Student: The target is a HigB family toxin of a type II toxin-antitoxin system, from the Cyanobacteriota/Melainabacteria group: MEIINETELHSFAKKHSNARKALANWFDITSAAAWKSFAEVRETFRSADYVKQQVVFDIGGNNIRLISSIDCAAQRVYVLEVMTHADYDRWKA

The starting binder is a nanobody: QVQLVESGGGLVQAGGSLTLSCVASGRTSDILAMGWFRQAPGKEREFVAAIRLPSGITNYADSVKGRFTISRDDAKNTVYLQMNSLKPEETAVYYCAALTEIGRAKKLEYYDYWGQGTQVTVSS

The two are predicted to dock like this:
């Protein structure tokens, strides 16, 4: 997959240095992936969720939420927002 | 705060093999990828191969795919480039580089730290 707006990862990792390796691992796996559906996303990331037509990834042992839009036809993943678990609970509600 | 030292360069005949090494020191836990780039005389520095850490995912330039292999020894903070079936046009200075920010391992501008380079000369 081609990852778009990776600057959101850089910004979050600067504020939360303990998240850097977990986000890098997500970036590596996603870059190498060729997902054709959400089912395949979930085969790769078992905790991935489909909420409000977006794919939400659970990163860093449930500490980080990465909100994305995935275009399987274009083979693109758009990083929309990266936030803490606590912030995500407020966003979801 | 990352230092990179290349070794293993030298003179080799066309069709021969050579192994390059790159030892990282300093804040090696900050490294997200290690890469090899090369620069022939009068040409721009170009991507050769990279390995992502800790995932181990590798990337190769099309011109070296199937002949070159990048590998790592995490215990020694060392990355290797095995170069087989070498061609005279692969004569260049080979640079080790480290990427410490999340980014694309094929792109030269994402690499923060560079070694001094090691000369590889492939004679016909």
């Amino acid at each position: 997959m081609e990852i778009i707006n990776e600057t959101e990862l850089h910004s979050f990792a600067k504020k939360h240095s303990n998240a850097r390796k977990a986000l890098a691992n997500w970036f590596d796996i996603t870059s190498a992936a060729a997902w054709k559906s959400f089912a395949e996303v979930r085969e790769t990331f078992r905790s991935a969720d489909y909420v409000k037509q977006q794919v939400v990834f659970d990163i860093g042992g449930n500490n980080i939420r990465l909100i994305s839009s995935i275009d399987c036809a274009a083979q693109r993943v758009y990083v929309l927002e990266v936030m803490t678990h606590a912030d995500y609970d407020r966003w979801k509600a | 705060q990352v230092q990179l030292v290349e070794s293993g360069g030298g003179l080799v005949q066309a069709g021969g093999s050579l192994t390059l090494s790159c030892v990282a020191s300093g804040r090696t836990s900050d490294i997200l990828a290690m890469g090899w780039f090369r620069q022939a005389p009068g040409k721009e520095r170009e991507f050769v191969a990279a390995i992502r850490l800790p995932s181990g995912i590798t990337n190769y330039a099309d011109s070296v795919k199937g002949r070159f292999t990048i590998s790592r020894d995490d215990a020694k903070n060392t990355v290797y480039l095995q170069m087989n079936s070498l061609k005279p046009e692969e004569t260049a200075v080979y640079y080790c580089a480290a990427l410490t920010e999340i980014g694309r391992a094929k792109k030269l501008e994402y690499y923060d730290y560079w070694g001094q380079g090691t000369q590889v000369t492939v004679s016909s």

Numbering sequentially along each chain, without an antibody scheme, how does it sit?

Tutor: All structures and binding effects here come from computer prediction, with no laboratory measurement behind them. The binder's loops cover a mostly helical patch. CDR1 reaches the target's R20 and A24, while CDR2 gathers around its D28. From CDR3, I102 rests against the target's L9, H10, L23, A24 and F27, and R104 and Y110 reach its E6.

Student: Take Y to K at position 110, where the binder's tyrosine hydrogen-bonds to the target's E6. What does that do to affinity?

Tutor: Predicted affinity holds steady, so the starting design stays. The lysine only grazes E6, and the binder's R104 loses its salt bridge to E6 and its hydrogen bond to the target's I3 backbone. These polar links seem dispensable.

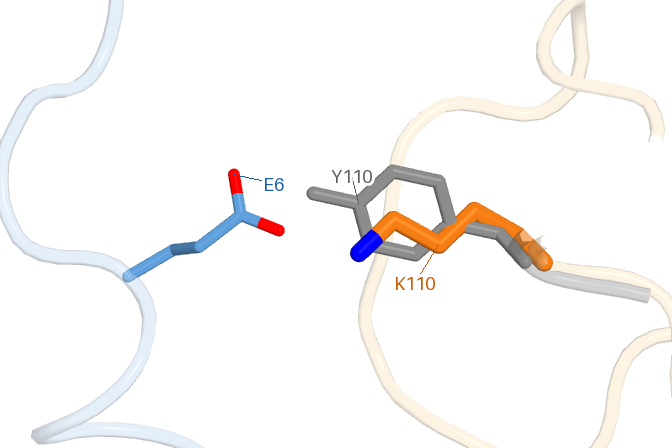
Y to K at position 110 near the target's E6, with the old side chain gray, the new one orange and target residues blue. Each close-up shows one of several predicted models, with close polar atoms joined by dashes; a bond that most other predictions lack is treated as absent in the text.

Student: The next mutant has R to V at position 52 and T to E at position 100. R52 lies against the target's F27 and forms a salt bridge with D28, while T100 has a backbone hydrogen bond with its R20. Is the target bound less tightly?

Tutor: Yes, far less tightly in the prediction, which finds no reliable placement for the binder. Removing a positive charge and adding a negative one may suit this partly acidic patch poorly, but either substitution could be responsible.

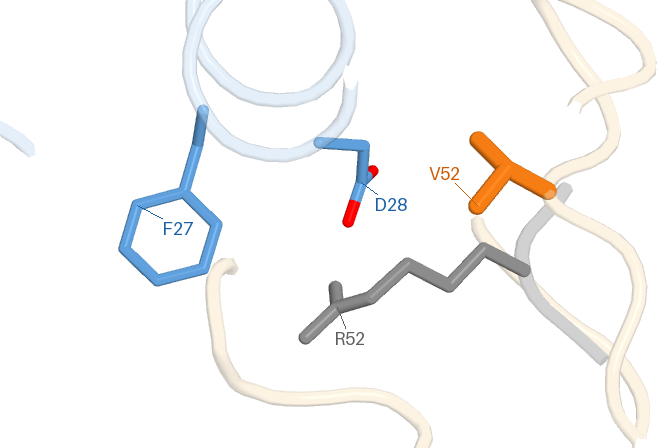
R to V at position 52, with the target's F27 and D28.

Student: Consider D to S at position 30 with I to L at position 102. D30 has a backbone hydrogen bond with the target's R20, and I102 fills that largely hydrophobic spot beside F27. Does this sacrifice binding strength?

Tutor: Yes, a great deal of predicted strength, and the binding arrangement becomes uncertain. Leucine branches at a different carbon from isoleucine, which could spoil a snug fit, though the serine may also contribute.

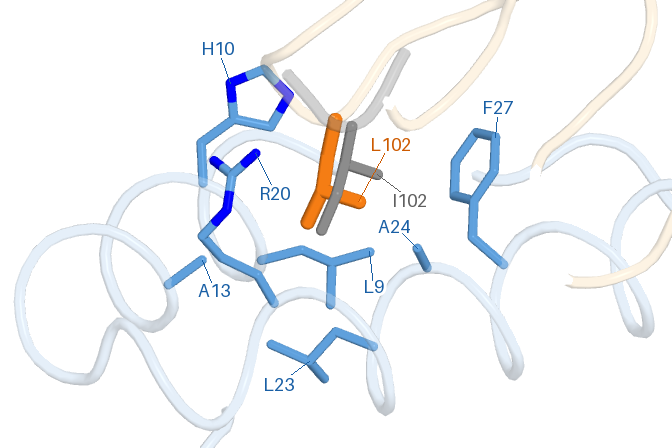
I to L at position 102, among the target's L9, H10, L23, A24 and F27.

Student: What do L to I at position 53 and S to R at position 55 do to the complex? L53 has no lasting target contact, while S55 touches and hydrogen-bonds to the target's D28.

Tutor: They are predicted to weaken it, leaving no dependable docking. Arginine could attract D28, but it may be too long for the serine's place. The effect of the isoleucine can't be separated out.

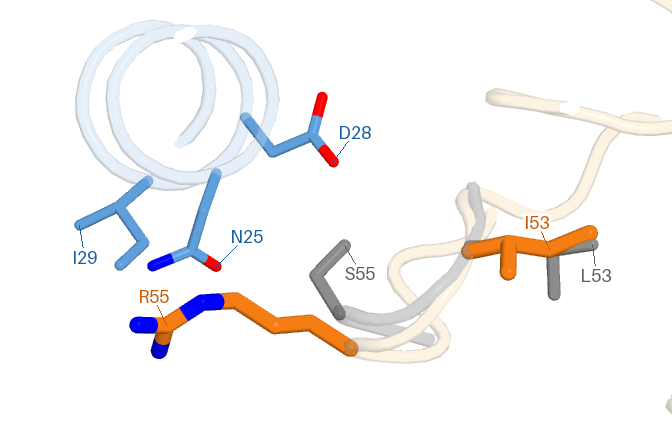
S to R at position 55 and L to I at position 53, with the target's N25, D28 and I29.

Student: How does affinity respond to R to K at position 52 with S to G at position 55? Both original residues contact the target's D28.

Tutor: Computed affinity falls sharply, and the binder has no well-defined position. Keeping a positive charge at 52 is not enough in this pair. Glycine removes the hydroxyl at 55 and may loosen the loop, which could explain the loss.

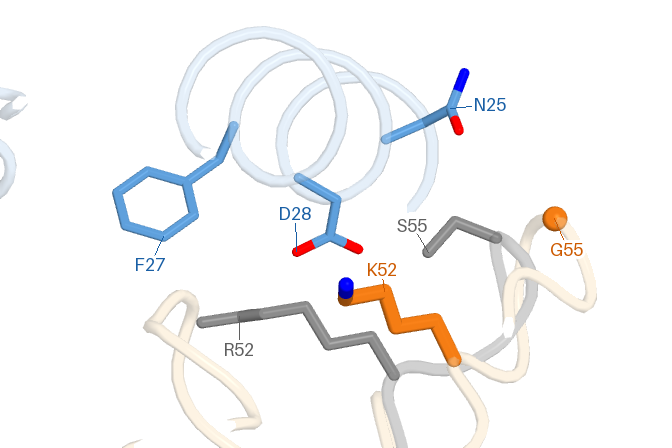
R to K at position 52 and S to G at position 55, beside the target's N25, F27 and D28.

Student: The binder's L32 leans on the target's R20 and A24. Is binding less tight after L to K at position 32?

Tutor: Yes, it is expected to be much less tight, with no trustworthy arrangement of the pair. Lysine probably gives up a fitted hydrophobic contact while bringing positive charge near the target's R20 and K21.

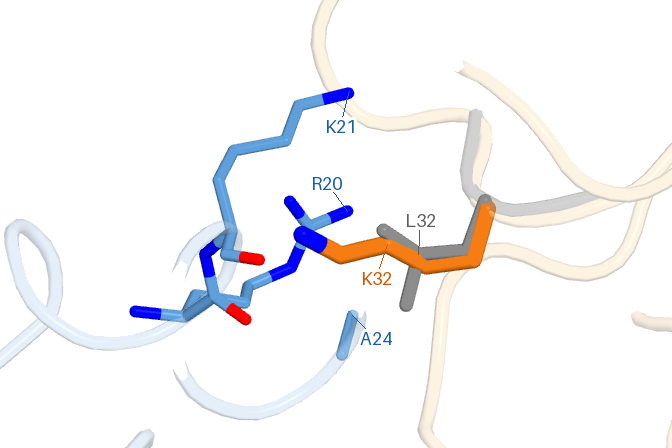
L to K at position 32, with the target's R20, K21 and A24.

Student: Now take R to N at position 52 with K to T at position 106. R52 contacts the target's F27 and D28, and K106 makes no regular contact. Is strength sacrificed?

Tutor: No, predicted strength improves greatly, and this mutant becomes the best design so far. N52 rests on D28 without a salt bridge, T106 stays clear of the target, and the binder's R104 now lies against F27. The shorter asparagine may make room for R104, or the threonine may reshape CDR3, so neither gets sole credit.

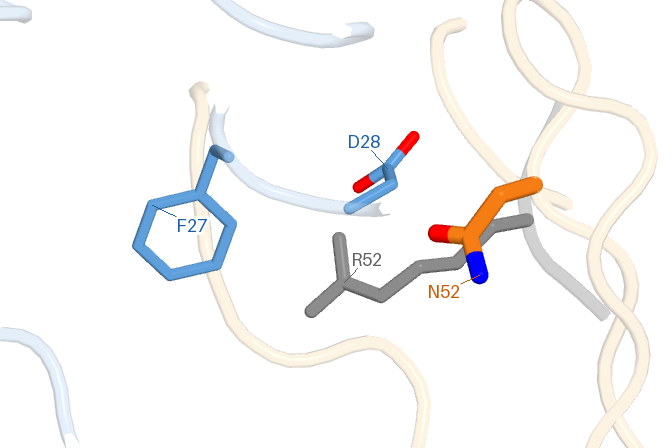
R to N at position 52, beside the target's F27 and D28.

Student: With N52 and T106 carried forward, what does S to W at position 29 do to the complex? The serine only brushes the target's R20 and K21.

Tutor: Nothing notable is predicted, so the serine stays. Tryptophan brushes the same residues just as lightly. This position appears to lie at the rim, where extra bulk finds little to hold.

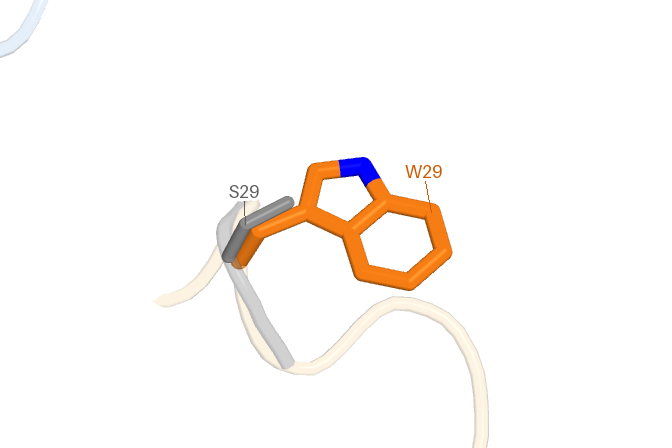
S to W at position 29, with no target residue near enough to be drawn.

Student: What happens to affinity with D to N at position 30 and G to A at position 103? D30 has its backbone bond with the target's R20, and G103 skims its E6 and F27.

Tutor: Modelled affinity is essentially unchanged, and neither substitution is kept. N30 preserves the backbone bond, which apparently needs no negative charge, and A103 skims F27. The binder's P54 gains contact with the target's K21, and R104 bonds to its M1 backbone, while Y110 lets go of E6. These shifts may offset each other.

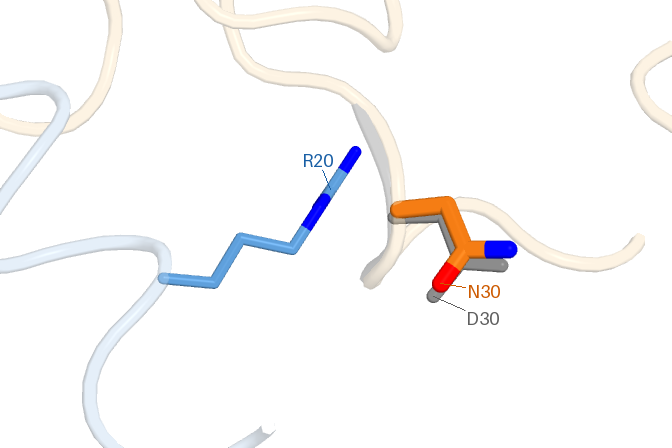
D to N at position 30, near the target's R20.

Student: Is the target held less tightly after L to F at position 32, replacing the leucine against its R20 and A24?

Tutor: Yes, the predicted loss is large, and no convincing docking emerges. Phenylalanine is hydrophobic too, but its ring is probably too broad. Together with the lysine mutant, this suggests that leucine's shape matters.

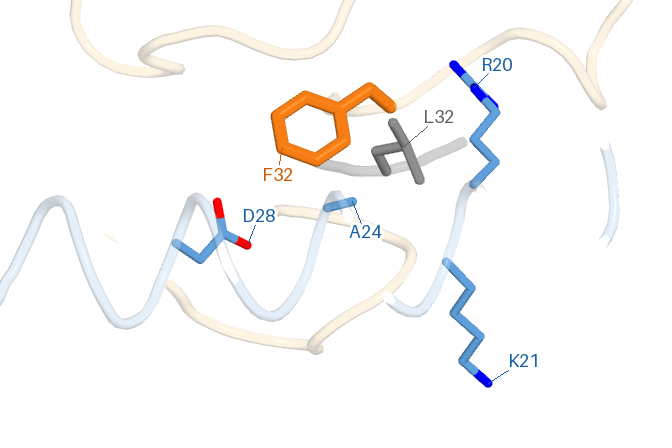
L to F at position 32, with the target's R20, K21, A24 and D28.

Student: Does S to Y at position 55 sacrifice strength? That is the serine hydrogen-bonded to the target's D28.

Tutor: Yes, the model gives much weaker binding and cannot place the binder with confidence. Tyrosine has a hydroxyl, but carries it beyond a large ring, probably too far out for this close approach.

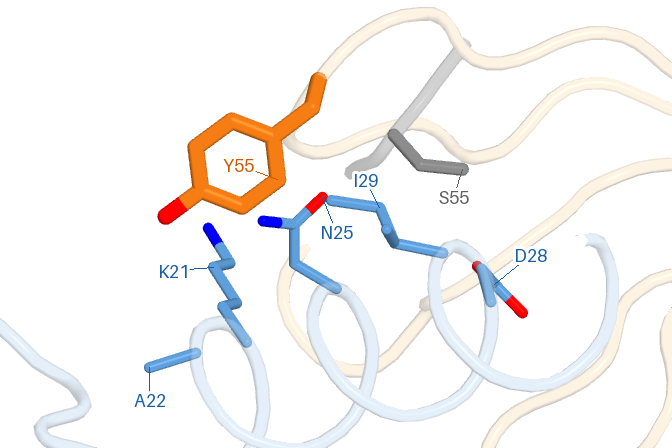
S to Y at position 55, near the target's N25, D28 and I29.

Student: What do I to S at position 31 and E to S at position 101 do to the complex? I31 has no consistent target contact, and E101 lightly touches the target's H10.

Tutor: The computed complex is weaker. Neither serine keeps any contact with the target, and so little is lost that the contacts hardly explain the result. I31 might support CDR1 from within, or E101 might help through its charge.

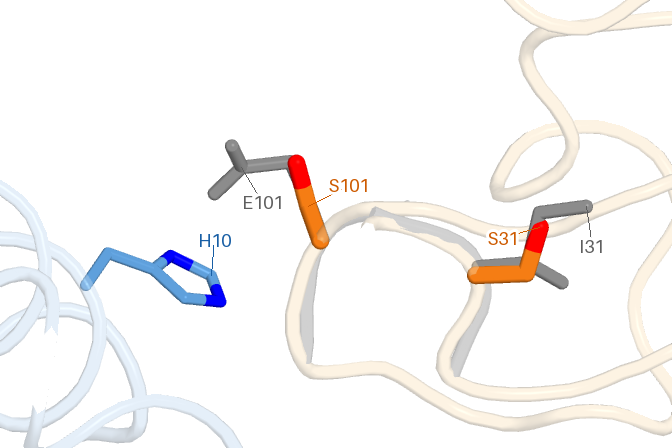
E to S at position 101 and I to S at position 31, with the target's H10.

Student: What does G to Y at position 103 do to affinity? The glycine only skims the target's E6 and F27.

Tutor: It raises predicted affinity, making this the best design so far. Y103 lies against the target's E6 and H10, while the binder's Y110 loses its contact and hydrogen bond with E6. The ring probably covers surface that glycine, or the earlier alanine, is too small to reach.

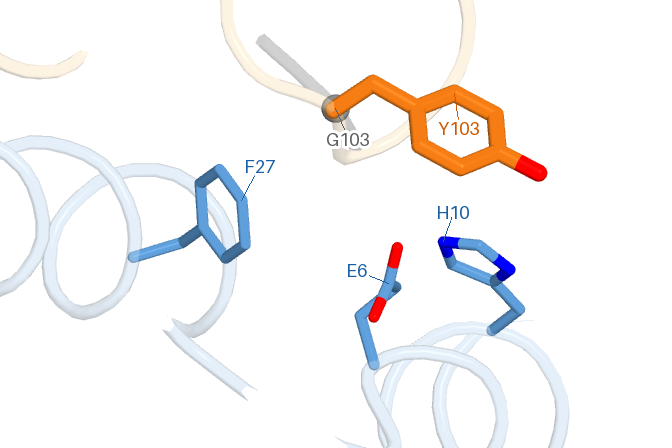
G to Y at position 103, with the target's E6, H10 and F27.

Student: In the design carrying Y103, the binder's E101 rests on the target's H10. Is binding less tight after E to D at position 101?

Tutor: Yes, less tight by prediction. Aspartate leaves H10 and only grazes the target's R20. The charge is the same and the side chain is a carbon shorter, so reach seems to matter.

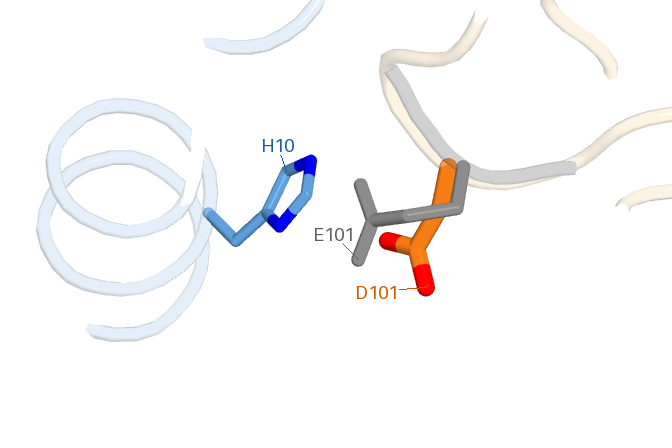
E to D at position 101, beside the target's H10.

Student: Suppose E to D at position 101 comes with T to S at position 100, whose threonine has the backbone bond with the target's R20. Is strength sacrificed?

Tutor: Yes, the predicted loss is large, beyond that of the aspartate alone. S100 keeps the backbone bond, and D101 makes only glancing contact with H10 and R20. The contacts don't explain the extra loss, but threonine's methyl group may help hold the loop in shape.

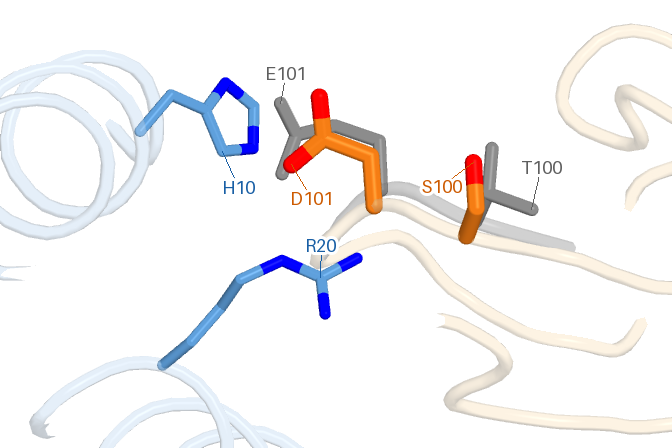
E to D at position 101 and T to S at position 100, with the target's H10 and R20.

Student: The binder's P54 sits against the target's N25. What does P to Y at position 54 do to the complex?

Tutor: It is expected to weaken it. The tyrosine lies against the target's K21 instead. That contact apparently fails to make up for losing the N25 contact, or the backbone restraint that proline gives CDR2.

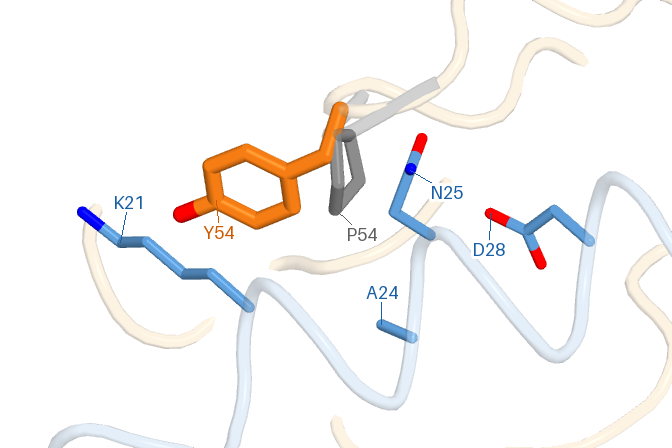
P to Y at position 54, near the target's K21, A24, N25 and D28.

Student: What about affinity after N to R at position 52 and I to T at position 57? N52 touches the target's D28, and I57 covers its D28 and I29.

Tutor: Predicted affinity drops steeply, and the binder's placement is unresolved. Threonine offers less hydrophobic surface to I29, and arginine may compete with the binder's R104 near F27. The starting design docks with R52, though, so arginine alone need not prevent binding.

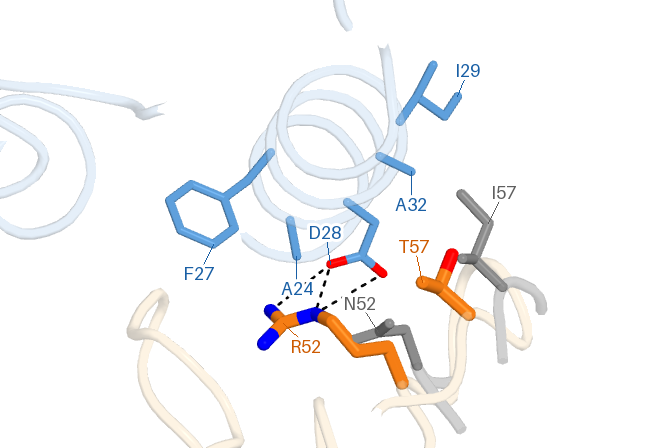
I to T at position 57 and N to R at position 52, with the target's F27, D28 and I29.

Student: Is the target bound less tightly after S to T at position 55, where serine hydrogen-bonds to its D28?

Tutor: Yes, far less tightly in the model. Threonine touches the target's N25 and D28 but loses the hydrogen bond, and the binder's P54 comes off N25. Even one added methyl group seems to crowd this spot, which fits the arginine and tyrosine mutants.

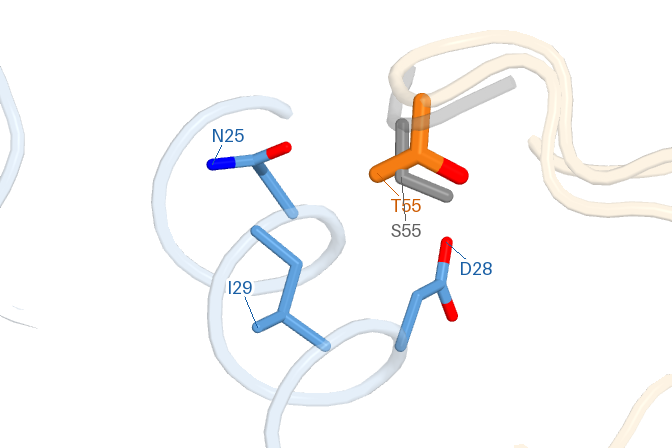
S to T at position 55, with the target's N25, D28 and I29.

Student: Does N to R at position 52 with Y to P at position 103 sacrifice strength? N52 rests on the target's D28, and Y103 on its E6 and H10.

Tutor: Yes, predicted strength falls a long way, and no reliable arrangement remains. Proline removes the aromatic ring and constrains the backbone beside the binder's I102, but the arginine may share the blame.

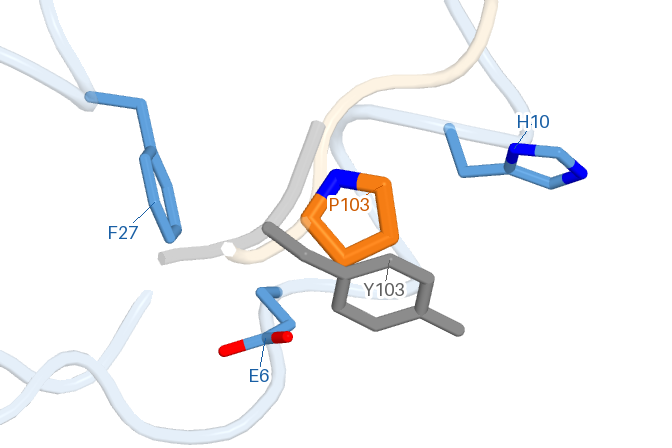
Y to P at position 103, with the target's E6, H10 and F27.

Student: Which design is best overall?

Tutor: The one with R to N at position 52, G to Y at position 103 and K to T at position 106. It is predicted to bind far better than the start, with a confidently modelled interface: QVQLVESGGGLVQAGGSLTLSCVASGRTSDILAMGWFRQAPGKEREFVAAINLPSGITNYADSVKGRFTISRDDAKNTVYLQMNSLKPEETAVYYCAALTEIYRATKLEYYDYWGQGTQVTVSS

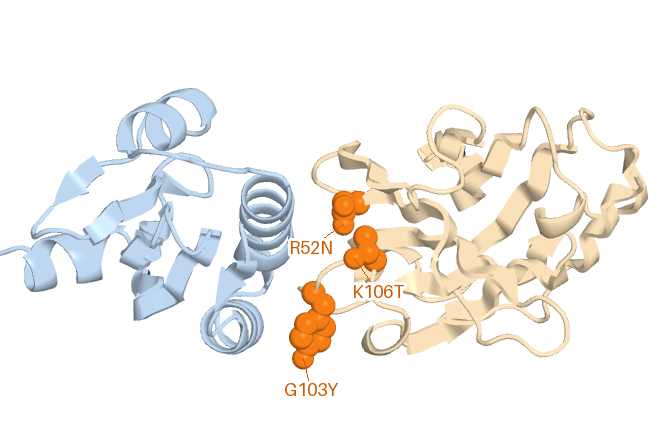
The whole final complex, with the target pale blue, the binder pale orange and the side chains that differ from the start as orange spheres.

Student: So what does this target want from a binder?

Tutor: The predictions favor a close fit along its helical face. In CDR3, that means isoleucine at 102 against the target's L9, L23, A24 and F27, with a backbone bond to H10. Beside it, they favor tyrosine at 103 over E6 and H10, and glutamate at 101, long enough to reach H10. The binder's R104 covers F27, while T100 and D30 hold the target's R20 through backbone bonds.

In CDR1, leucine suits position 32. In CDR2, the predictions favor a small serine at 55 hydrogen-bonded to the target's D28, and proline at 54 against N25. I57 covers D28 and I29, and asparagine at 52 does well, although it is only seen alongside T106.

They disfavor charge or a ring at 32, anything larger than serine at 55, tyrosine at 54 and shortening at 101. Even substitutions that look conservative can be costly at these close contacts, while extra bulk at 29 or lysine at 110 brings no predicted gain.